Interviewer: The target is a histidine-containing phosphotransfer protein from Solanoideae: MMEDGAMGLINNEFEHLMISKRAEDPQFVVETIQEYCAEVKAILSQMKNDIATPDVEFSPLVASCDLVKKKSTRIGCELVISTCMLLIGACDERNKKKFSQTLELLKKDFSTTQSQLETYAWLERRIINVQVDQAESSGF

The starting minibinder is: MTKEELRKLNPKELKNYLDELFGEDNPIEALDLSGDFDFKTFFKIISAIGALINEGLITYDQLDKVLDEIEKKKKQ

Folding the sequences together gives this model.
């Protein structure tokens, strides 16, 4: 059954963004997805390193969580947004253990979301390549 | 099916497996948004493919060949 997990990961803001931009700039979709995934992965990795520090500062961690949430909101990654809110809650409580546990959940949720985004980007690149090949073959 | 069994499938066999896995209302042809298929169906299929890729069960090279076969038949 395909129906259950996928619909909660990415919301209709993704659909609106990608459909509205595809006709104007075919590379926009691929580049936006690649940039988002690289940036979020880097932020999650940095937060993992930060929480491992004995005298961790939670203010910078809240800022990192807010940045992931902002980037995810723009592209419509609903699952990642939801888990970021739990992570911000752990920062508010200054609860290092809860933060670490929730960060591992966020990494898992991001990995699942990234796989869907990367598959979408792969298909978009394929569509672009078919259009280029047909234009070159037909001339103008 | 196992990873090894999936890797042995030719593009036509893999297409049939994926169509069966996705269900009658979610044929892989929906990936080009043609016919009566909407974005909800398209995204369900993308999500299912993403899960198969993430688990290492299929590859993008296999999917390219499936889509190539679909495109080849459209030209005929």
């Amino acid at each position: 059954m395909m129906e259950d997990g996928a619909m909660g990961l990415i919301n209709n803001e993704f659909e609106h963004l990608m459909i509205s931009k595809r006709a104007e700039d075919p590379q926009f979709v691929v580049e936006t997805i690649q940039e988002y995934c690289a940036e979020v992965k880097a932020i999650l990795s940095q937060m993992k390193n930060d929480i491992a520090t004995p005298d961790v500062e939670f203010s910078p961690l809240v800022a990192s969580c807010d940045l992931v949430k902002k980037k995810s909101t723009r592209i419509g990654c609903e699952l990642v947004i939801s888990t970021c809110m739990l992570l911000i809650g752990a920062c508010d409580e200054r609860n290092k253990k809860k933060f670490s546990q929730t960060l591992e959940l966020l990494k898992k949720d991001f990995s699942t979301t990234q796989s869907q985004l990367e598959t979408y980007a792969w298909l978009e690149r394929r569509i672009i390549n078919v259009q280029v090949d047909q234009a070159e073959s037909s001339g103008f | 099916m196992t990873k090894e069994e999936l890797r042995k499938l030719n593009p036509k066999e893999l297409k049939n497996y994926l169509d069966e896995l996705f269900g009658e209302d979610n044929p892989i042809e929906a990936l080009d948004l043609s016919g009566d298929f909407d974005f909800k169906t398209f995204f369900k299929i993308i999500s299912a493919i993403g899960a198969l890729i993430n688990e290492g069960l299929i590859t993008y090279d296999q999917l390219d060949k499936v889509l190539d076969e679909i495109e080849k038949k459209k030209k005929q």

Designer: Every structure here, and every effect on binding, is a computational prediction rather than a measurement.

Interviewer: What does Phe39Gly do, in the binder's third helix?

Designer: The variant is predicted to bind worse. Phe39 rests against the target's Glu15 and Tyr120, whereas with glycine the model cannot place the binder reliably. Glycine removes the ring and favors helices less, and either could matter.

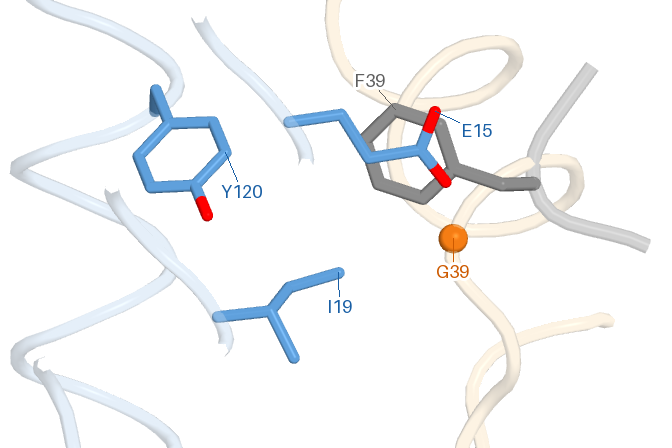
Phe39Gly near the target's Glu15, Ile19 and Tyr120, with the old side chain gray, the new one orange and target residues blue. Dashes in these pictures mark polar contacts in a single prediction; the text counts only contacts that most of the models share.

Interviewer: How about Phe22Ile in helix two, with Ile49Gly and Gly50Asn in helix three?

Designer: Computed binding goes down sharply, and the pose becomes uncertain. Originally, Ile49 lies against the target's Thr119, Gly50 grazes Ser115 and Thr119, and Phe22 has no consistent target contact. Lost packing, crowding or a disturbed fold could each be responsible.

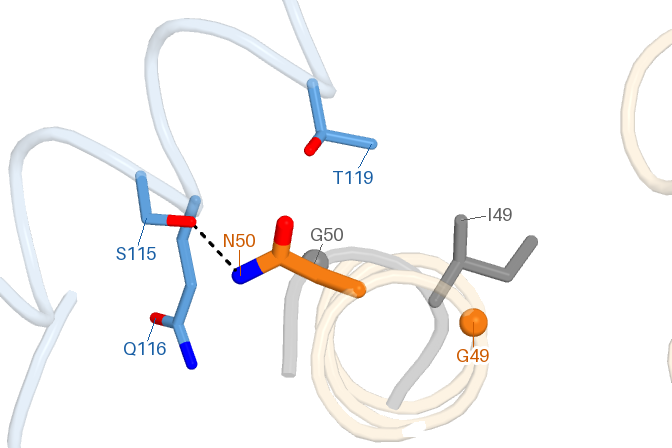
Gly50Asn and Ile49Gly with the target's Ser115, Gln116 and Thr119.

Interviewer: And Leu63Asp, in helix four?

Designer: It is far less likely to bind, by the model, which finds no convincing arrangement. Leu63 sits against the target's Trp122. Aspartate is short and charged, so it probably covers that ring poorly and is costly to bury.

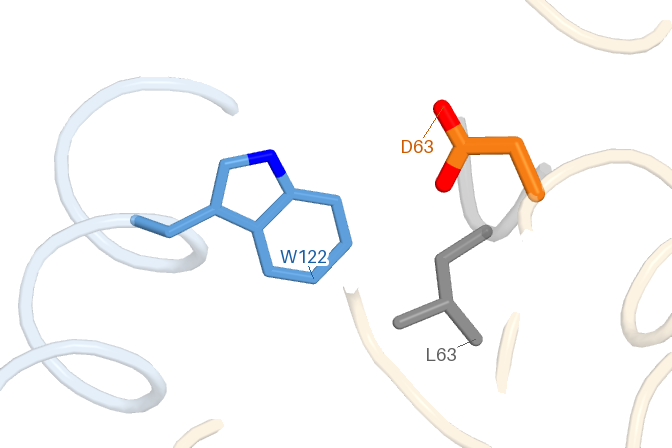
Leu63Asp beside the target's Trp122, with the variant laid onto the earlier design's pose.

Interviewer: What about Asn26Val, Lys40Trp and Leu67Asn together?

Designer: That variant is predicted to bind much worse, again without a dependable pose. Of these residues, only Leu67 steadily touches the target, at Trp122 and Arg126. Making it polar is a plausible cause, though the other mutations may contribute.

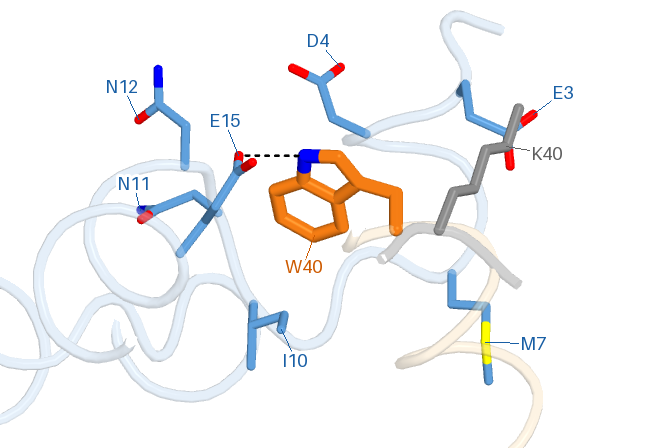
Lys40Trp with target residues including Met7, Ile10, Asn11 and Glu15.

Interviewer: What happens with Phe43Met and Asn54Gln, both in helix three?

Designer: Computed binding goes up substantially, making this the best design so far. Phe43 contacts the target's Ile10 and Phe14, while the flexible methionine settles against Tyr120 instead. Asn54 hydrogen-bonds to the target's Ser115; the longer glutamine reaches Ser111 for its hydrogen bond and leans on Thr112 and Ser115. The binder's Gly50 also gains a backbone hydrogen bond with Ser115. Either mutation, or both, could supply the gain.

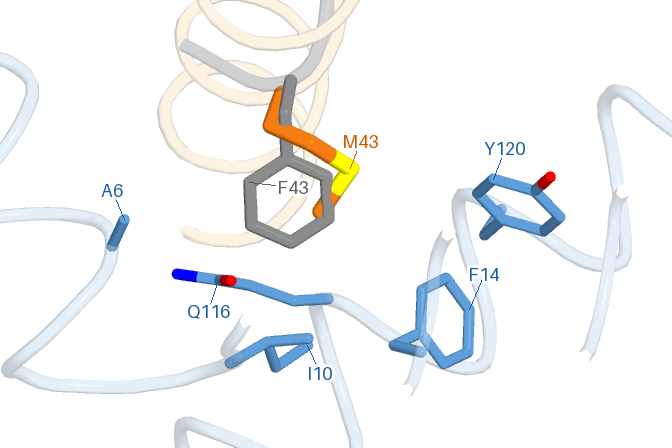
Phe43Met with the target's Ala6, Ile10, Phe14, Gln116 and Tyr120.

Interviewer: On that design, what do Lys40Met and Ile49Val do?

Designer: The pair is predicted to bind far worse. Met40 picks up the target's Met2, where lysine has no steady partner, and Val49 keeps isoleucine's contact with Thr119. But the binder's Phe39 and Met43 leave the target's Tyr120, and Ser47 loses its hydrogen bond to Gln116. Those losses may outweigh the new packing.

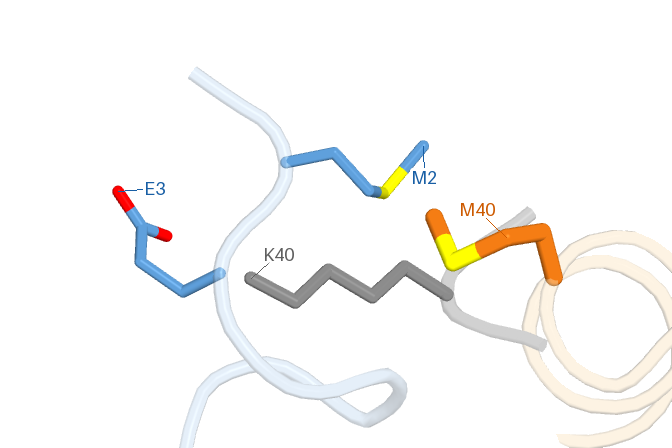
Lys40Met near the target's Met2 and Glu3.

Interviewer: And Phe39Ser, Tyr60Lys and Glu71Lys?

Designer: By the model, binding is much less likely, and the binder shifts. Position 39 trades the target's Phe14, Glu15 and Tyr120 for Ile19. Tyr60 hydrogen-bonds to the target's Thr119 and stacks against it and Trp122, but lysine only brushes them. Position 71 switches its salt bridge from the target's Arg126 to Asp133. That new charge pair apparently cannot make up for what is lost.

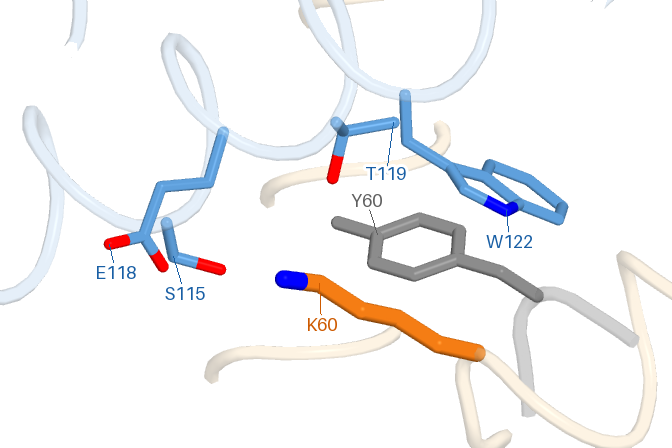
Tyr60Lys with the target's Ser115, Glu118, Thr119 and Trp122.

Interviewer: What about Gly50Ser alone?

Designer: Computed binding stays about level, so the mutation is not carried forward. Serine keeps glycine's backbone hydrogen bond with the target's Ser115 and adds packing on Ser115 and Gln116. Meanwhile, the binder's Asp64 loses a hydrogen bond to the target's Trp122, perhaps offsetting that.

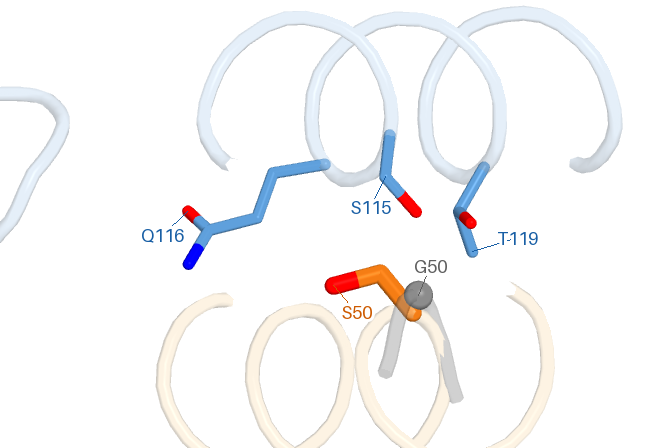
Gly50Ser with the target's Ser115, Gln116 and Thr119.

Interviewer: How do Phe39Ile and Leu63Asn fare?

Designer: They are predicted to bind much worse. Ile39 retains the target's Glu15 but loses Phe14 and Tyr120, so it seems a poor substitute for the ring. Asn63 still meets the target's Trp122, but with a polar amide replacing leucine's greasy surface. The binder's Asp64 also loses a backbone hydrogen bond with Arg126.

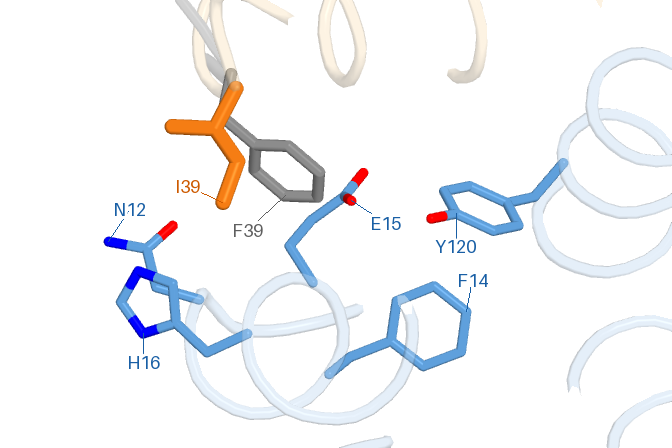
Phe39Ile with the target's Asn12, Phe14, Glu15, His16 and Tyr120.

Interviewer: What about Ser34Gln in the loop before helix three, with Phe42Lys and Asp68Glu?

Designer: This variant is more likely to bind, by the model, and becomes the best design so far. Gln34 reaches the target's Ile127, where serine has no regular contact. Lys42 gives up phenylalanine's packing on Tyr120 and Leu123, and Glu68 only skims Arg126, without aspartate's salt bridge. However, the binder's Leu33 now lies against the target's Tyr120, Leu123 and Glu124. Perhaps the loop takes over the surface Phe42 vacates, though no single mutation can be credited.

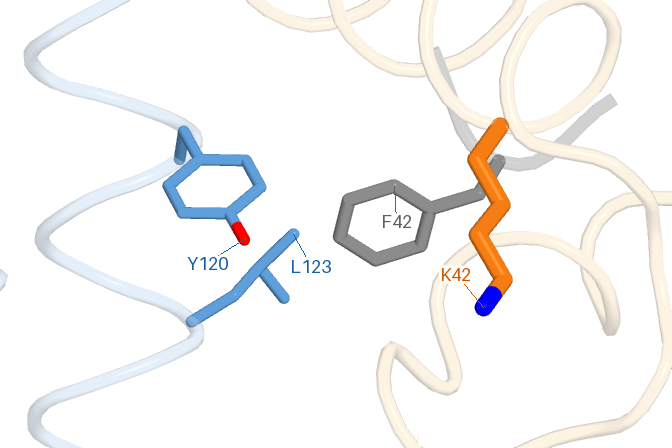
Phe42Lys with the target's Tyr120 and Leu123.

Interviewer: From there, what about Tyr60Lys, Leu63Phe and Leu67Val?

Designer: Computed binding drops steeply, and no trustworthy pose remains. The original residues all contact the target's Trp122, with Tyr60 also hydrogen-bonding to Thr119 and Leu67 touching Arg126. Changing their sizes and adding a charge probably spoils the fit around the tryptophan.

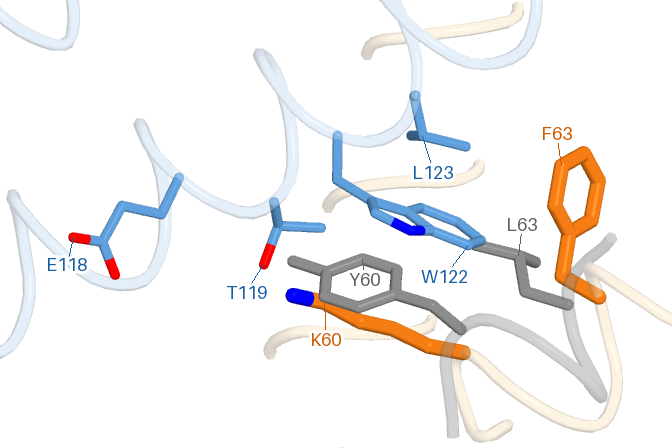
Tyr60Lys and Leu63Phe with the target's Glu118, Thr119, Trp122 and Leu123.

Interviewer: And Phe39Arg, Gly50Asp and Leu67Lys?

Designer: The variant is predicted to bind far worse, in a shifted pose. Arg39 leaves the target's Phe14 and Glu15 to hydrogen-bond with Asn12 and the Ile10 backbone. Asp50 hydrogen-bonds to Ser115 and Thr119, where glycine engages only Ser115. Lys67 bonds to the backbone of Trp122 and Leu123, but brings positive charge near Arg126, which leucine simply rests against. The new hydrogen bonds seem not to repay that repulsion and the lost nonpolar packing.

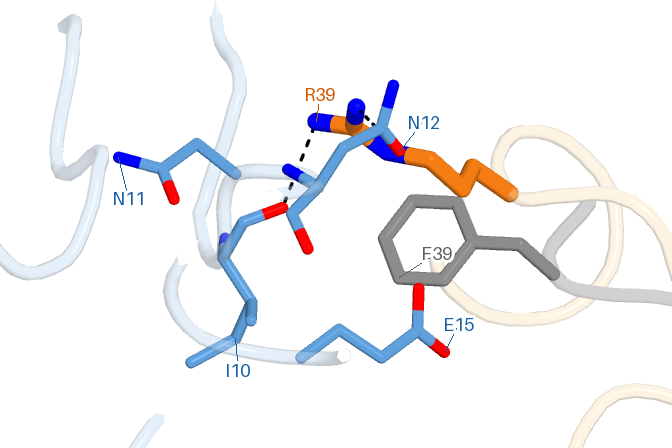
Phe39Arg with the target's Ile10, Asn11, Asn12 and Glu15, with the old binder laid onto the new pose.

Interviewer: What does Leu67Phe do by itself?

Designer: Computed binding goes down. Phenylalanine keeps leucine's contacts with the target's Trp122 and Arg126 and adds Leu123, while the binder's Met43 gains Ile10. The contacts don't explain the decline.

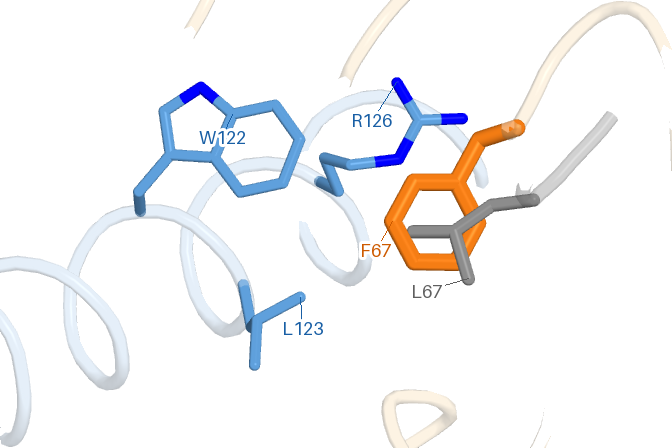
Leu67Phe with the target's Trp122, Leu123 and Arg126.

Interviewer: And Leu67Phe paired with Leu33Glu?

Designer: That is far less likely to bind, by the model, than the best design so far. Phe67 still touches the target's Trp122 and Arg126, but Glu33 loses leucine's hold on Tyr120, Leu123, Glu124 and Ile127, and the binder moves. Since Leu67Phe alone costs less, Leu33Glu appears to add harm, plausibly because its charge suits neither the hydrophobic patch nor Glu124.

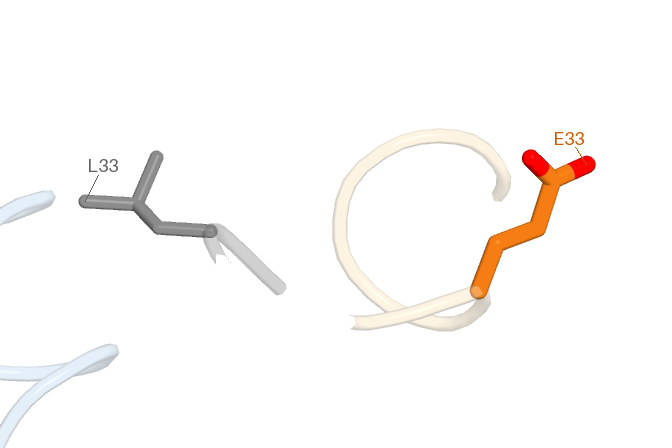
Leu33Glu with the old binder laid onto the new pose and no target residue near enough to draw.

Interviewer: What does Gly50Ser do on the current design?

Designer: Here it is predicted to bind better, giving a new best design so far. Serine again keeps the backbone hydrogen bond with the target's Ser115 and nestles against Ser115 and Gln116. The binder's Phe39 gains the target's Asn12 and Met43 gains Ile10, although Ile49 leaves Thr119. Serine's own contacts match those in the earlier, neutral variant, so its benefit seems to depend on the surrounding design.

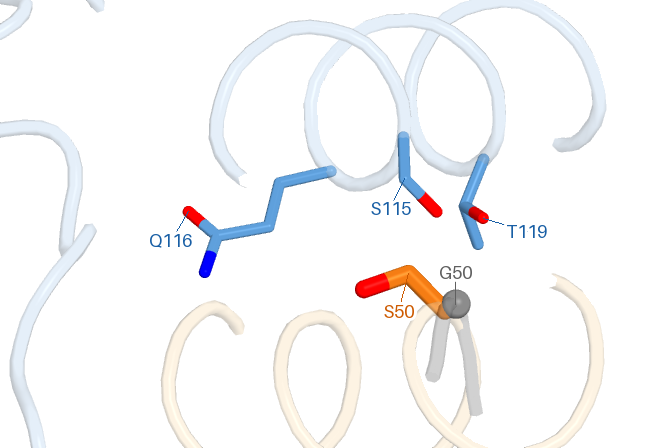
Gly50Ser with the target's Ser115, Gln116 and Thr119.

Interviewer: How about Leu33Asp, Gln34Asn and Met43Arg?

Designer: Computed binding falls a long way, and the pose changes. Asp33 loses leucine's patch on the target, and Asn34 slips from Ile127 to graze Arg126, Val130 and Gln134. Arg43 replaces methionine's packing on Ile10 and Tyr120 with a hydrogen bond to the Ile10 backbone. This fits a need for nonpolar cover around Tyr120, though the individual effects cannot be separated.

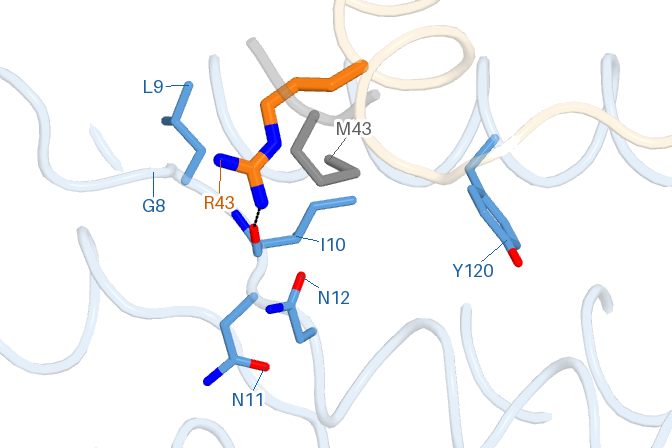
Met43Arg with target residues including Ile10, Asn11, Asn12 and Tyr120.

Interviewer: Which design comes out best overall?

Designer: The one carrying Ser34Gln, Phe42Lys, Phe43Met, Gly50Ser, Asn54Gln and Asp68Glu. It is predicted to bind far better than the start, with a confidently modelled interface: MTKEELRKLNPKELKNYLDELFGEDNPIEALDLQGDFDFKTKMKIISAISALIQEGLITYDQLDKVLEEIEKKKKQ

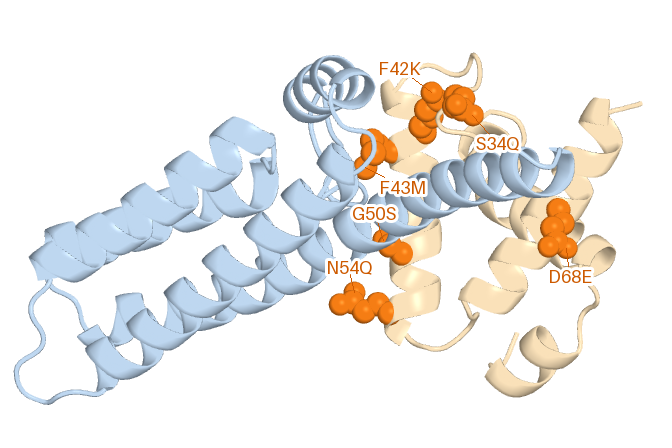
The whole final complex, with the target pale blue, the binder pale orange and side chains that differ from the start as orange spheres.

Interviewer: So what does this target want from a binder?

Designer: The predictions favor nonpolar cover along the target helix bearing Tyr120, Trp122, Leu123 and Ile127. The binder's Leu33, Met43 and Ile46 surround Tyr120, Gln34 lies on Ile127, and Tyr60, Leu63 and Leu67 gather at Trp122. Position 39 does best with phenylalanine, against the target's Phe14 and Glu15.

Toward one end, the favored design uses neutral polar groups: Ser47, Ser50 and Gln54 hydrogen-bond with the target's Gln116, Ser115 and Ser111, respectively, while Tyr60 bonds to Thr119. Toward the other, the binder's acidic Asp64 and Glu71 pair with the target's Arg126.

The predictions argue against charge at binder positions 33 and 63, removing the ring at 39, and enlarging Leu67 to phenylalanine. Less certainly, because those mutations come in combinations, they disfavor lysine at 60 or 67 and trading nonpolar packing for extra hydrogen bonds.